The site on RuvC, the crossover junction endodeoxyribonuclease of Bacillota, posed a problem of mixed chemistry. Exposed leucine, methionine and aromatic side chains lay among charged groups and free backbone, so a partner had to cover nonpolar surface without stranding the polar atoms beside it. All structures and effects described here came from computation, and none from experiment.

Target sequence: MSQVIMAIDPGRRKFGYAILEKDEKEQRVLVLRKGVAQAERVEQVVREICAGFPVTTVVVGDKTGGREMLERVSRALHGQAAVLRRIDEAYSTMEGRRRYLLEHRRGWRRLLPLGLQVPPEPYDDYVAVVLGERFLAKKTGGPGKERQRSRGWR

The starting binder, a 94-residue helical minibinder, served as the first baseline: NEFEKLFKEMFKRFQEHLKEIKKYNKKLYKKIMKAIKEFYRKHGKELYEILKKNGYSLETFLFFLKFYRDMKEFILKRINMDPEEYKAFMLMFD

Predicted structure:
């Protein structure tokens, strides 16, 4: 059995979204779709995704100033089976930026520190993937007891 | 020139990372800023002189990359970080 979720990186002018599927047998996460859209389209995008994918949960980043976006998502979910959840987004922008750059950097820029590079395109969809993965990494029964340590600081 | 544009973009990115750290952990931000100021006081004159003599050039760029790396290591030696703080710092300086 697999779980399909939609993750949203909220914003004032635009937002990022990602549709992720977790295969419970293999504990594998696949990104089925991701994108960036204008903020005024969020209700339309949520409804389209819920119609095209068996989304059980819509996860929205817990961002200061994102309350209006959260309300719009909530409205789009009226009468839908999918539930709305929040997730901590601390440092998710930096992590999403890193993922974008690792995937897209070319040539000599591969030698430049990632933390000093600027993506040439919006990367809100990569941030949404980070948020979705954080949500799916939480297991039934509580995240604190089974939380894995990051390898980044050794 | 192209190096000037590159330096401006790098500086902007660095400032954005500092703002994100400040947003989620003001204590860590203050510790990092204090360490950056001390590092610049000790080593910033050389960067300034190279920039003044050579402008925004490849030579200045290569020196800056070393300066940036040395600054990262200096901060790591001066600040005790819990696992979450270390992760955020490494995302900034990755």
């Amino acid at each position: 059995m697999s779980q399909v979720i939609m993750a949203i990186d909220p914003g004032r002018r635009k937002f990022g979204y990602a549709i992720l599927e977790k295969d419970e047998k293999e504990q594998r996460v696949l990104v089925l779709r991701k994108g960036v859209a204008q903020a005024e389209r969020v209700e339309q995008v949520v409804r389209e995704i819920c119609a095209g994918f068996p989304v059980t949960t819509v996860v929205v980043g817990d961002k200061t100033g994102g309350r209006e976006m959260l309300e719009r998502v909530s409205r789009a979910l009226h009468g839908q089976a999918a539930v709305l959840r929040r997730i901590d987004e601390a440092y998710s922008t930096m992590e999403g930026r890193r993922r974008y750059l690792l995937e897209h950097r070319r040539g000599w820029r591969r030698l430049l520190p990632l933390g000093l590079q600027v993506p040439p395109e919006p990367y809100d969809d990569y941030v949404a993937v980070v948020l979705g993965e954080r949500f799916l990494a939480k297991k039934t029964g509580g995240p604190g007891k089974e939380r894995q340590r990051s390898r980044g600081w050794r | 020139n192209e190096f000037e544009k590159l330096f401006k973009e790098m500086f902007k990115r660095f400032q954005e990372h500092l703002k994100e750290i400040k947003k989620y952990n003001k204590k860590l931000y203050k510790k990092i800023m204090k360490a950056i100021k001390e590092f610049y006081r000790k080593h910033g004159k050389e960067l300034y002189e190279i920039l003044k003599k050579n402008g925004y050039s490849l030579e200045t760029f290569l020196f800056f990359l070393k300066f940036y790396r040395d600054m990262k290591e200096f901060i790591l030696k001066r600040i005790n970080m819990d696992p979450e703080e270390y992760k955020a710092f490494m995302l900034m300086f990755d």

The first trial combined E9L and P83F. Binder E9, in helix 1, grazed target L116, while P83, in helix 4, had no steady contact. According to the prediction, the variant bound less well than the baseline. It had no reliable pose, and the sparse original contacts did not explain the loss.

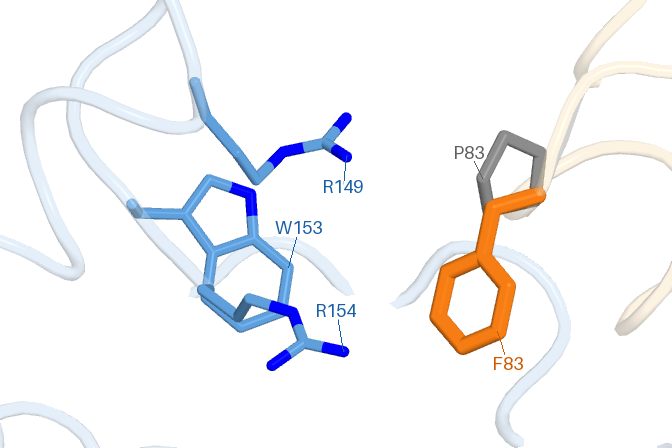
P83F near target R149, W153 and R154, with the old side chain gray, the new one orange and target residues blue. Here and below, any dashes link polar atoms that lie close in one sampled model; the text counts only contacts that most of the models share.

The second trial made I21V and Y68R. Binder I21 brushed target Y91 and M94, and Y68, in helix 3, lay against target P113 and L116. The complex was predicted to be far looser than the baseline's, and its geometry was uncertain. Replacing an aromatic ring with a charge beside proline and leucine was a plausible cause, although the valine may have contributed.

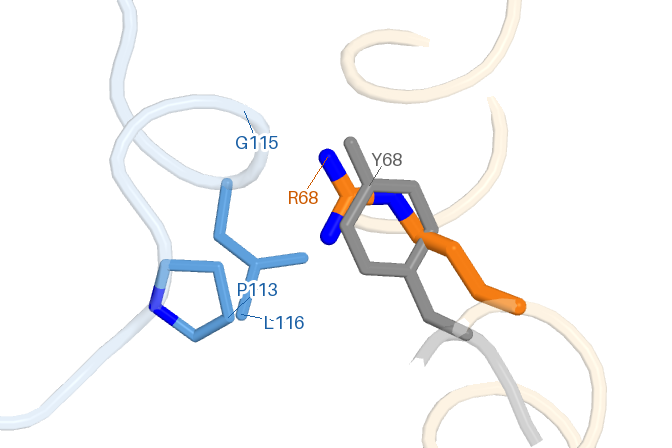
Y68R with target P113, G115 and L116.

The third trial introduced E20F, F64V and L91Y. Binder E20 rested on target Y91 and M94, F64 on target L116, and L91 on target M94 and E95. Under these changes, the modelled interface became much weaker. No dependable pose emerged, but valine may have fallen short of the target's leucine, and the new rings may have crowded its M94.

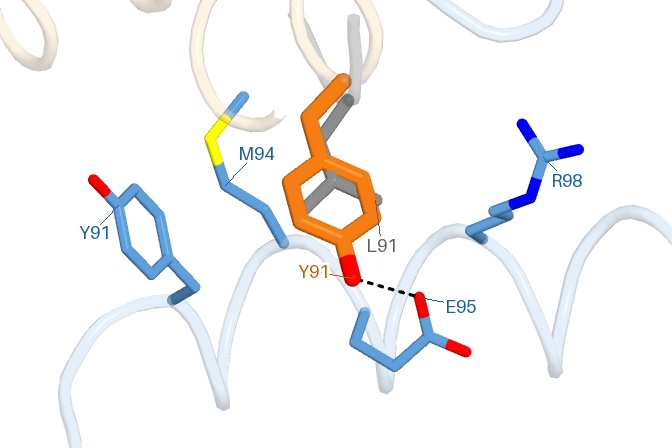
Binder L91Y with target Y91, M94, E95 and R98.

Y24R, N25Y and Y86L followed. Binder Y24 covered target A90 and Y91, the loop residue N25 skimmed target Y91, and Y86 met target W153. Predicted affinity fell sharply, and the binder could not be placed with confidence. Losing the ring at the end of helix 1 may have mattered, though this was not tested alone.

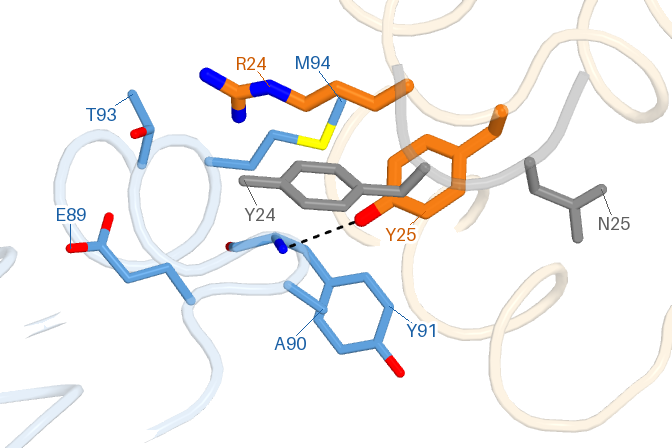
Y24R and N25Y with target E89, A90 and Y91.

The fifth trial paired E16Y with E20R in helix 1. Binder E16 had no lasting contact, whereas E20 leaned on target Y91 and M94. The computed verdict was much poorer binding, with no settled pose. As with phenylalanine earlier, a larger residue may have fitted badly in place of the glutamate at position 20.

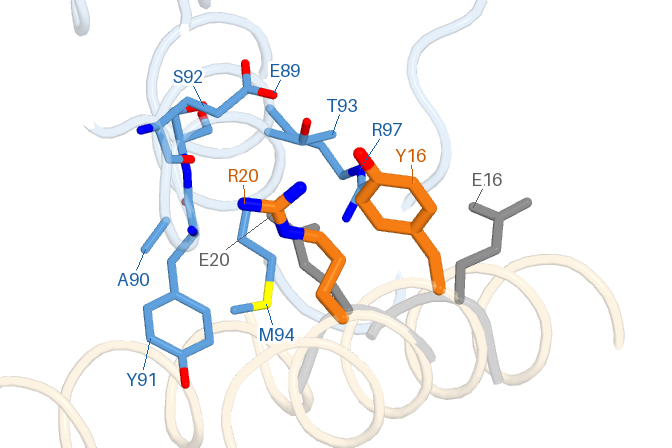
E20R and E16Y, superimposed on the baseline pose, with target Y91, T93, M94 and R97.

Next came L6E and I21R. Binder L6 packed against target W108, and I21 lay at the edge of target Y91 and M94. The variant's predicted grip loosened greatly. Its contacts could not be assigned, but both changes put charge where an aliphatic side chain had faced largely nonpolar partners, which probably made burial costly.

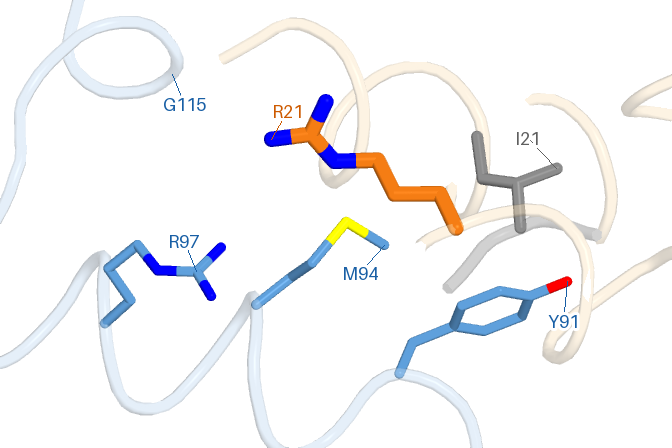
I21R, superimposed on the baseline pose, with target Y91, M94 and R97.

The seventh trial joined F14M, Y68R and M92E. Binder F14 and Y68 both touched target L116, Y68 also reached target P113, and M92 grazed target M94 and G115. According to the prediction, this variant bound far less well than the baseline and lacked a credible pose. The recurrence of Y68R strengthened, without proving, the suspicion that this patch needed nonpolar cover.

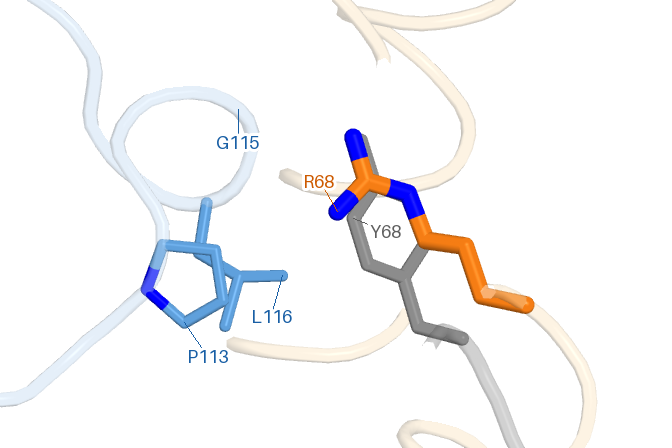
Y68R beside target P113, G115 and L116.

The eighth trial made M10Y and R13F. Binder M10 sat on target L116. Binder R13 packed against target R97, L116 and V118 and hydrogen-bonded to the backbone of target Q117, but it also brought its positive charge close to that of R97. The predicted complex was much looser, with no trustworthy arrangement. Rigid rings may have been poor substitutes for flexible chains around target L116, outweighing any relief of repulsion.

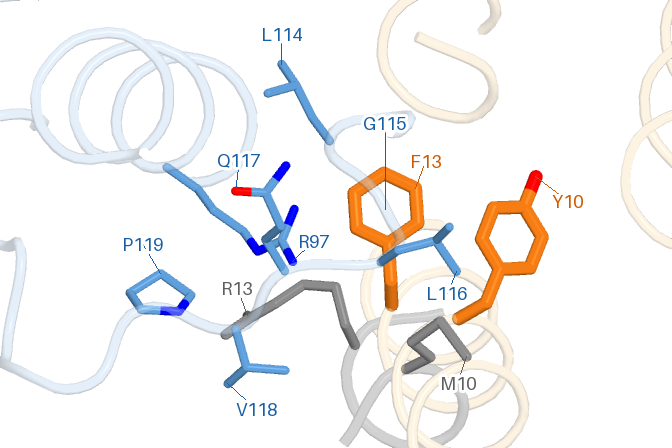
R13F and M10Y with target R97, L116, Q117 and V118.

E16A, E20M and Y24V were then tried together. Binder E16 had no steady partner, while E20 and Y24 shared target Y91 and reached target M94 and A90, respectively. Under these changes, the modelled interface became weaker. The pose was unresolved, but loss of the carboxylate or the ring would have fitted the earlier results at those positions.

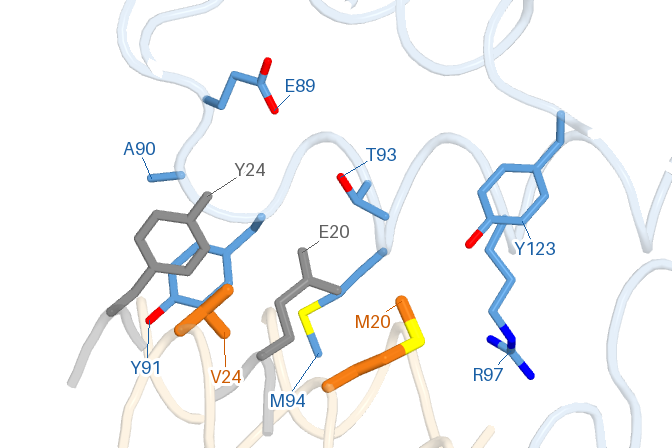
E20M and Y24V with target A90, Y91, T93 and M94.

The tenth trial comprised R13Q, F89L and D94N. Binder R13 lay against target R97, L116 and V118, and F89 had no stable contact. The terminal D94 formed a salt bridge with target R98 and a backbone hydrogen bond with target L114. Predicted affinity improved, and the variant became the baseline. Binder Q13 kept the packing but lost the bond to target Q117, N94 kept only the backbone bond, and L89 remained out of contact. Binder Y24 also gained target E89. Removing the repulsion from target R97 without adding bulk was a likely benefit, although no change was isolated.

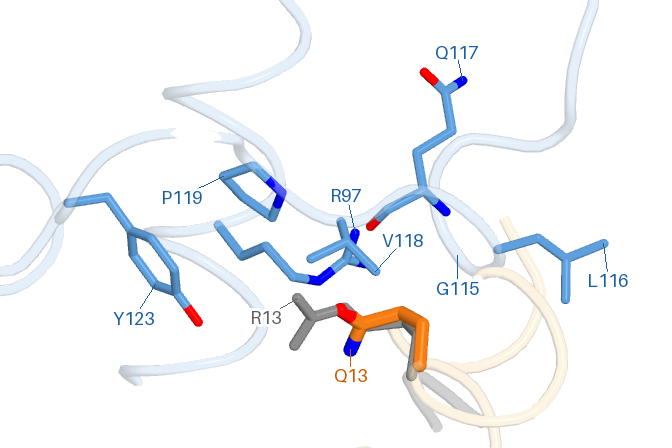
R13Q with target R97, L116, Q117 and V118.

Y24M, M92L and N94L were applied to this baseline. Binder Y24 spanned target E89, A90 and Y91, M92 brushed target M94 and G115, and N94 bonded to the backbone of target L114. The computed result was much poorer binding, without a reliable pose. Methionine, like arginine and valine, may have been unable to replace the flat surface of Y24, though the other changes could share responsibility.

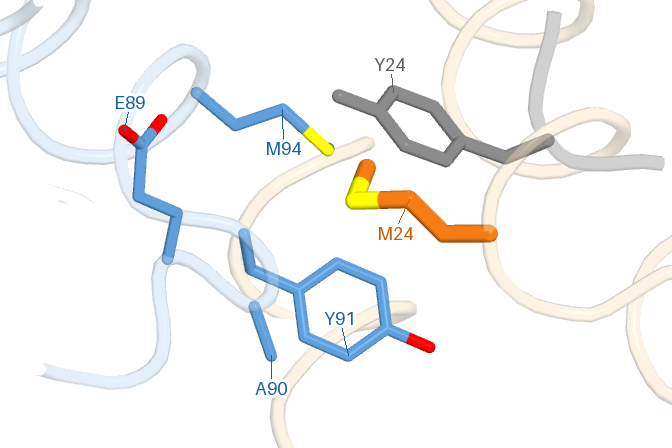
Y24M with target E89, A90, Y91 and M94.

The twelfth trial made E9Q, E20P and L91A. Binder E9 lightly touched target R109, L116 and V118, and L91 packed on target M94 and E95. Binder E20 lay along target Y91, T93 and M94, hydrogen-bonding to the backbone of the latter two. The predicted grip loosened greatly, and no pose was convincing. Proline could not supply those bonds and may have distorted helix 1, while alanine probably left target M94 less covered.

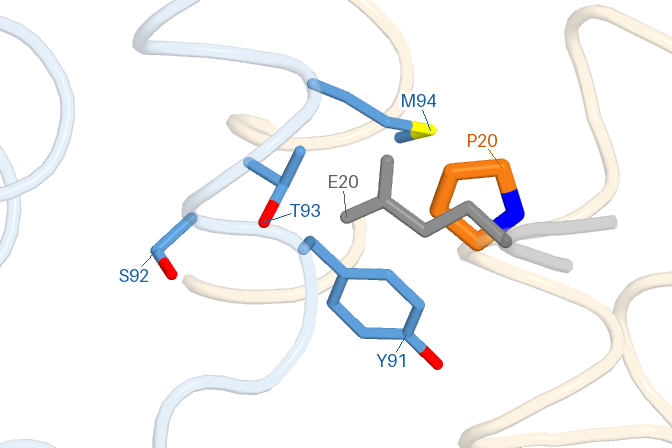
E20P with target Y91, S92, T93 and M94.

The thirteenth trial changed helix 4 with Y86E and K87Y. Neither old residue held a steady contact in the baseline, although both had engaged the target in the starting design. According to the prediction, the variant bound better, and both changes were carried forward. Binder Y87 packed on target Y91 and hydrogen-bonded to target E95, while E86 found no partner. Elsewhere, binder I21 settled on target M94, the backbone of N94 bonded to target R98, and H17 lost its packing on target G115. Tyrosine's pairing of ring and hydroxyl offered the likelier explanation, but an indirect contribution from E86 remained possible.

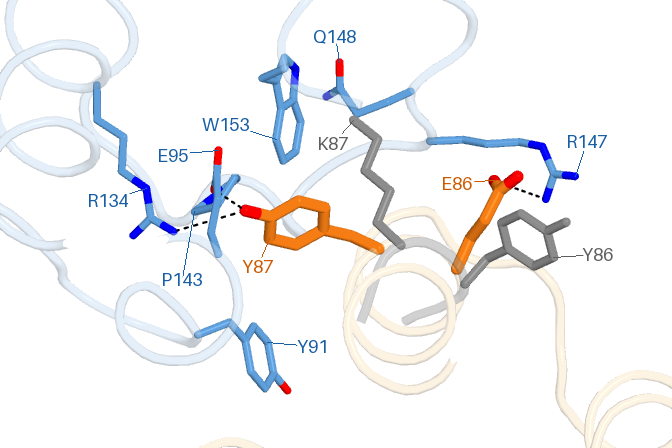
K87Y and Y86E with target Y91, E95, R134 and W153, the previous binder being superimposed on the variant's pose.

L76S, M90H and M92L came next. Binder L76, in helix 3, had no steady target contact, M90 grazed target R98, and M92 grazed target M94 and G115. The predicted complex was far looser than the baseline's. The new residues had much the same contacts as the old, but binder Y87 lost its packing on target Y91, L91 left target E95, and H17 lost a hydrogen bond to the backbone of target G115. Gains elsewhere, including binder I21 on target Y91, apparently did not compensate. The changes may have disturbed the binder's own packing and shifted helix 4.

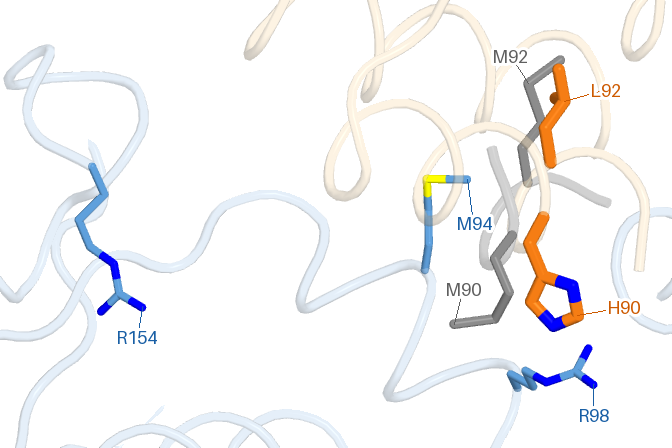
M90H and M92L with target M94, R98 and R154.

The fifteenth trial combined N25W and N94V. Binder N25 skimmed target Y91, and the backbone of N94 hydrogen-bonded to target R98. Under these changes, the modelled interface became much weaker. Binder W25 packed on target A90 and Y91, and V94 on target L114. However, binder E20 lost its packing on target Y91 and its bond to the backbone of target T93, and H17 lost its packing on target R97. New peripheral contacts thus seemed to have displaced more valuable central ones.

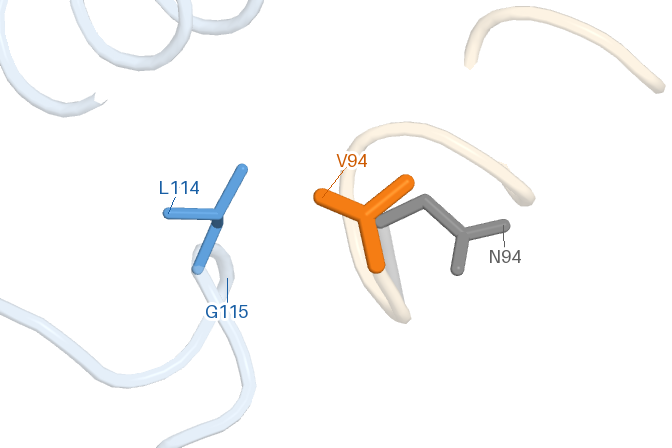
N94V with target L114 and G115.

The best design was that of the thirteenth trial, carrying R13Q, Y86E, K87Y, F89L and D94N. It had a confidently modelled interface and was predicted to bind far better than the starting binder.

Final sequence: NEFEKLFKEMFKQFQEHLKEIKKYNKKLYKKIMKAIKEFYRKHGKELYEILKKNGYSLETFLFFLKFYRDMKEFILKRINMDPEEEYALMLMFN

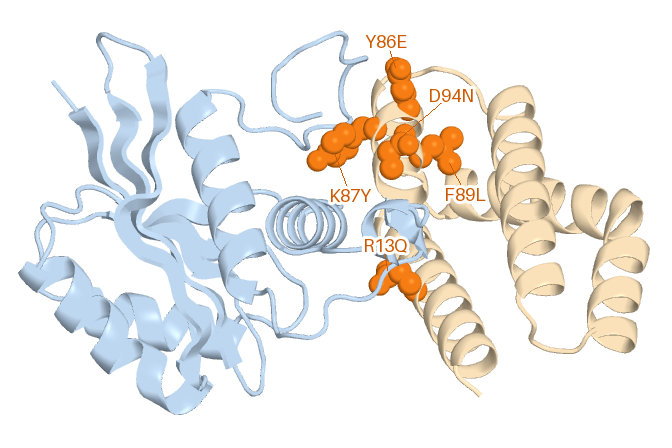
The final complex, with the target pale blue, the binder pale orange and side chains that differ from the start as orange spheres.

Because changes came in groups, the preferences of single positions remained inferences. The predictions favored nonpolar cover for target L112, P113 and L116, supplied by binder M10, F14, F61, F64, L65 and Y68, with binder L6 on target W108. Around target Y91 and M94 they favored tyrosines at binder positions 24 and 87, aliphatic residues at 21 and 91, and glutamate at 20 to bond with exposed backbone. Target R97 was best met by neutral, polar Q13 and the hydrogen-bonding H17, while binder E9 paired with target R109 and the polar terminal N94 bonded through its backbone to target R98. The predictions disfavored charges on the nonpolar patches, smaller replacements for packing residues, any tested substitute for binder E20 or Y24, and added hydrophobic bulk at the rim that came at the expense of central contacts.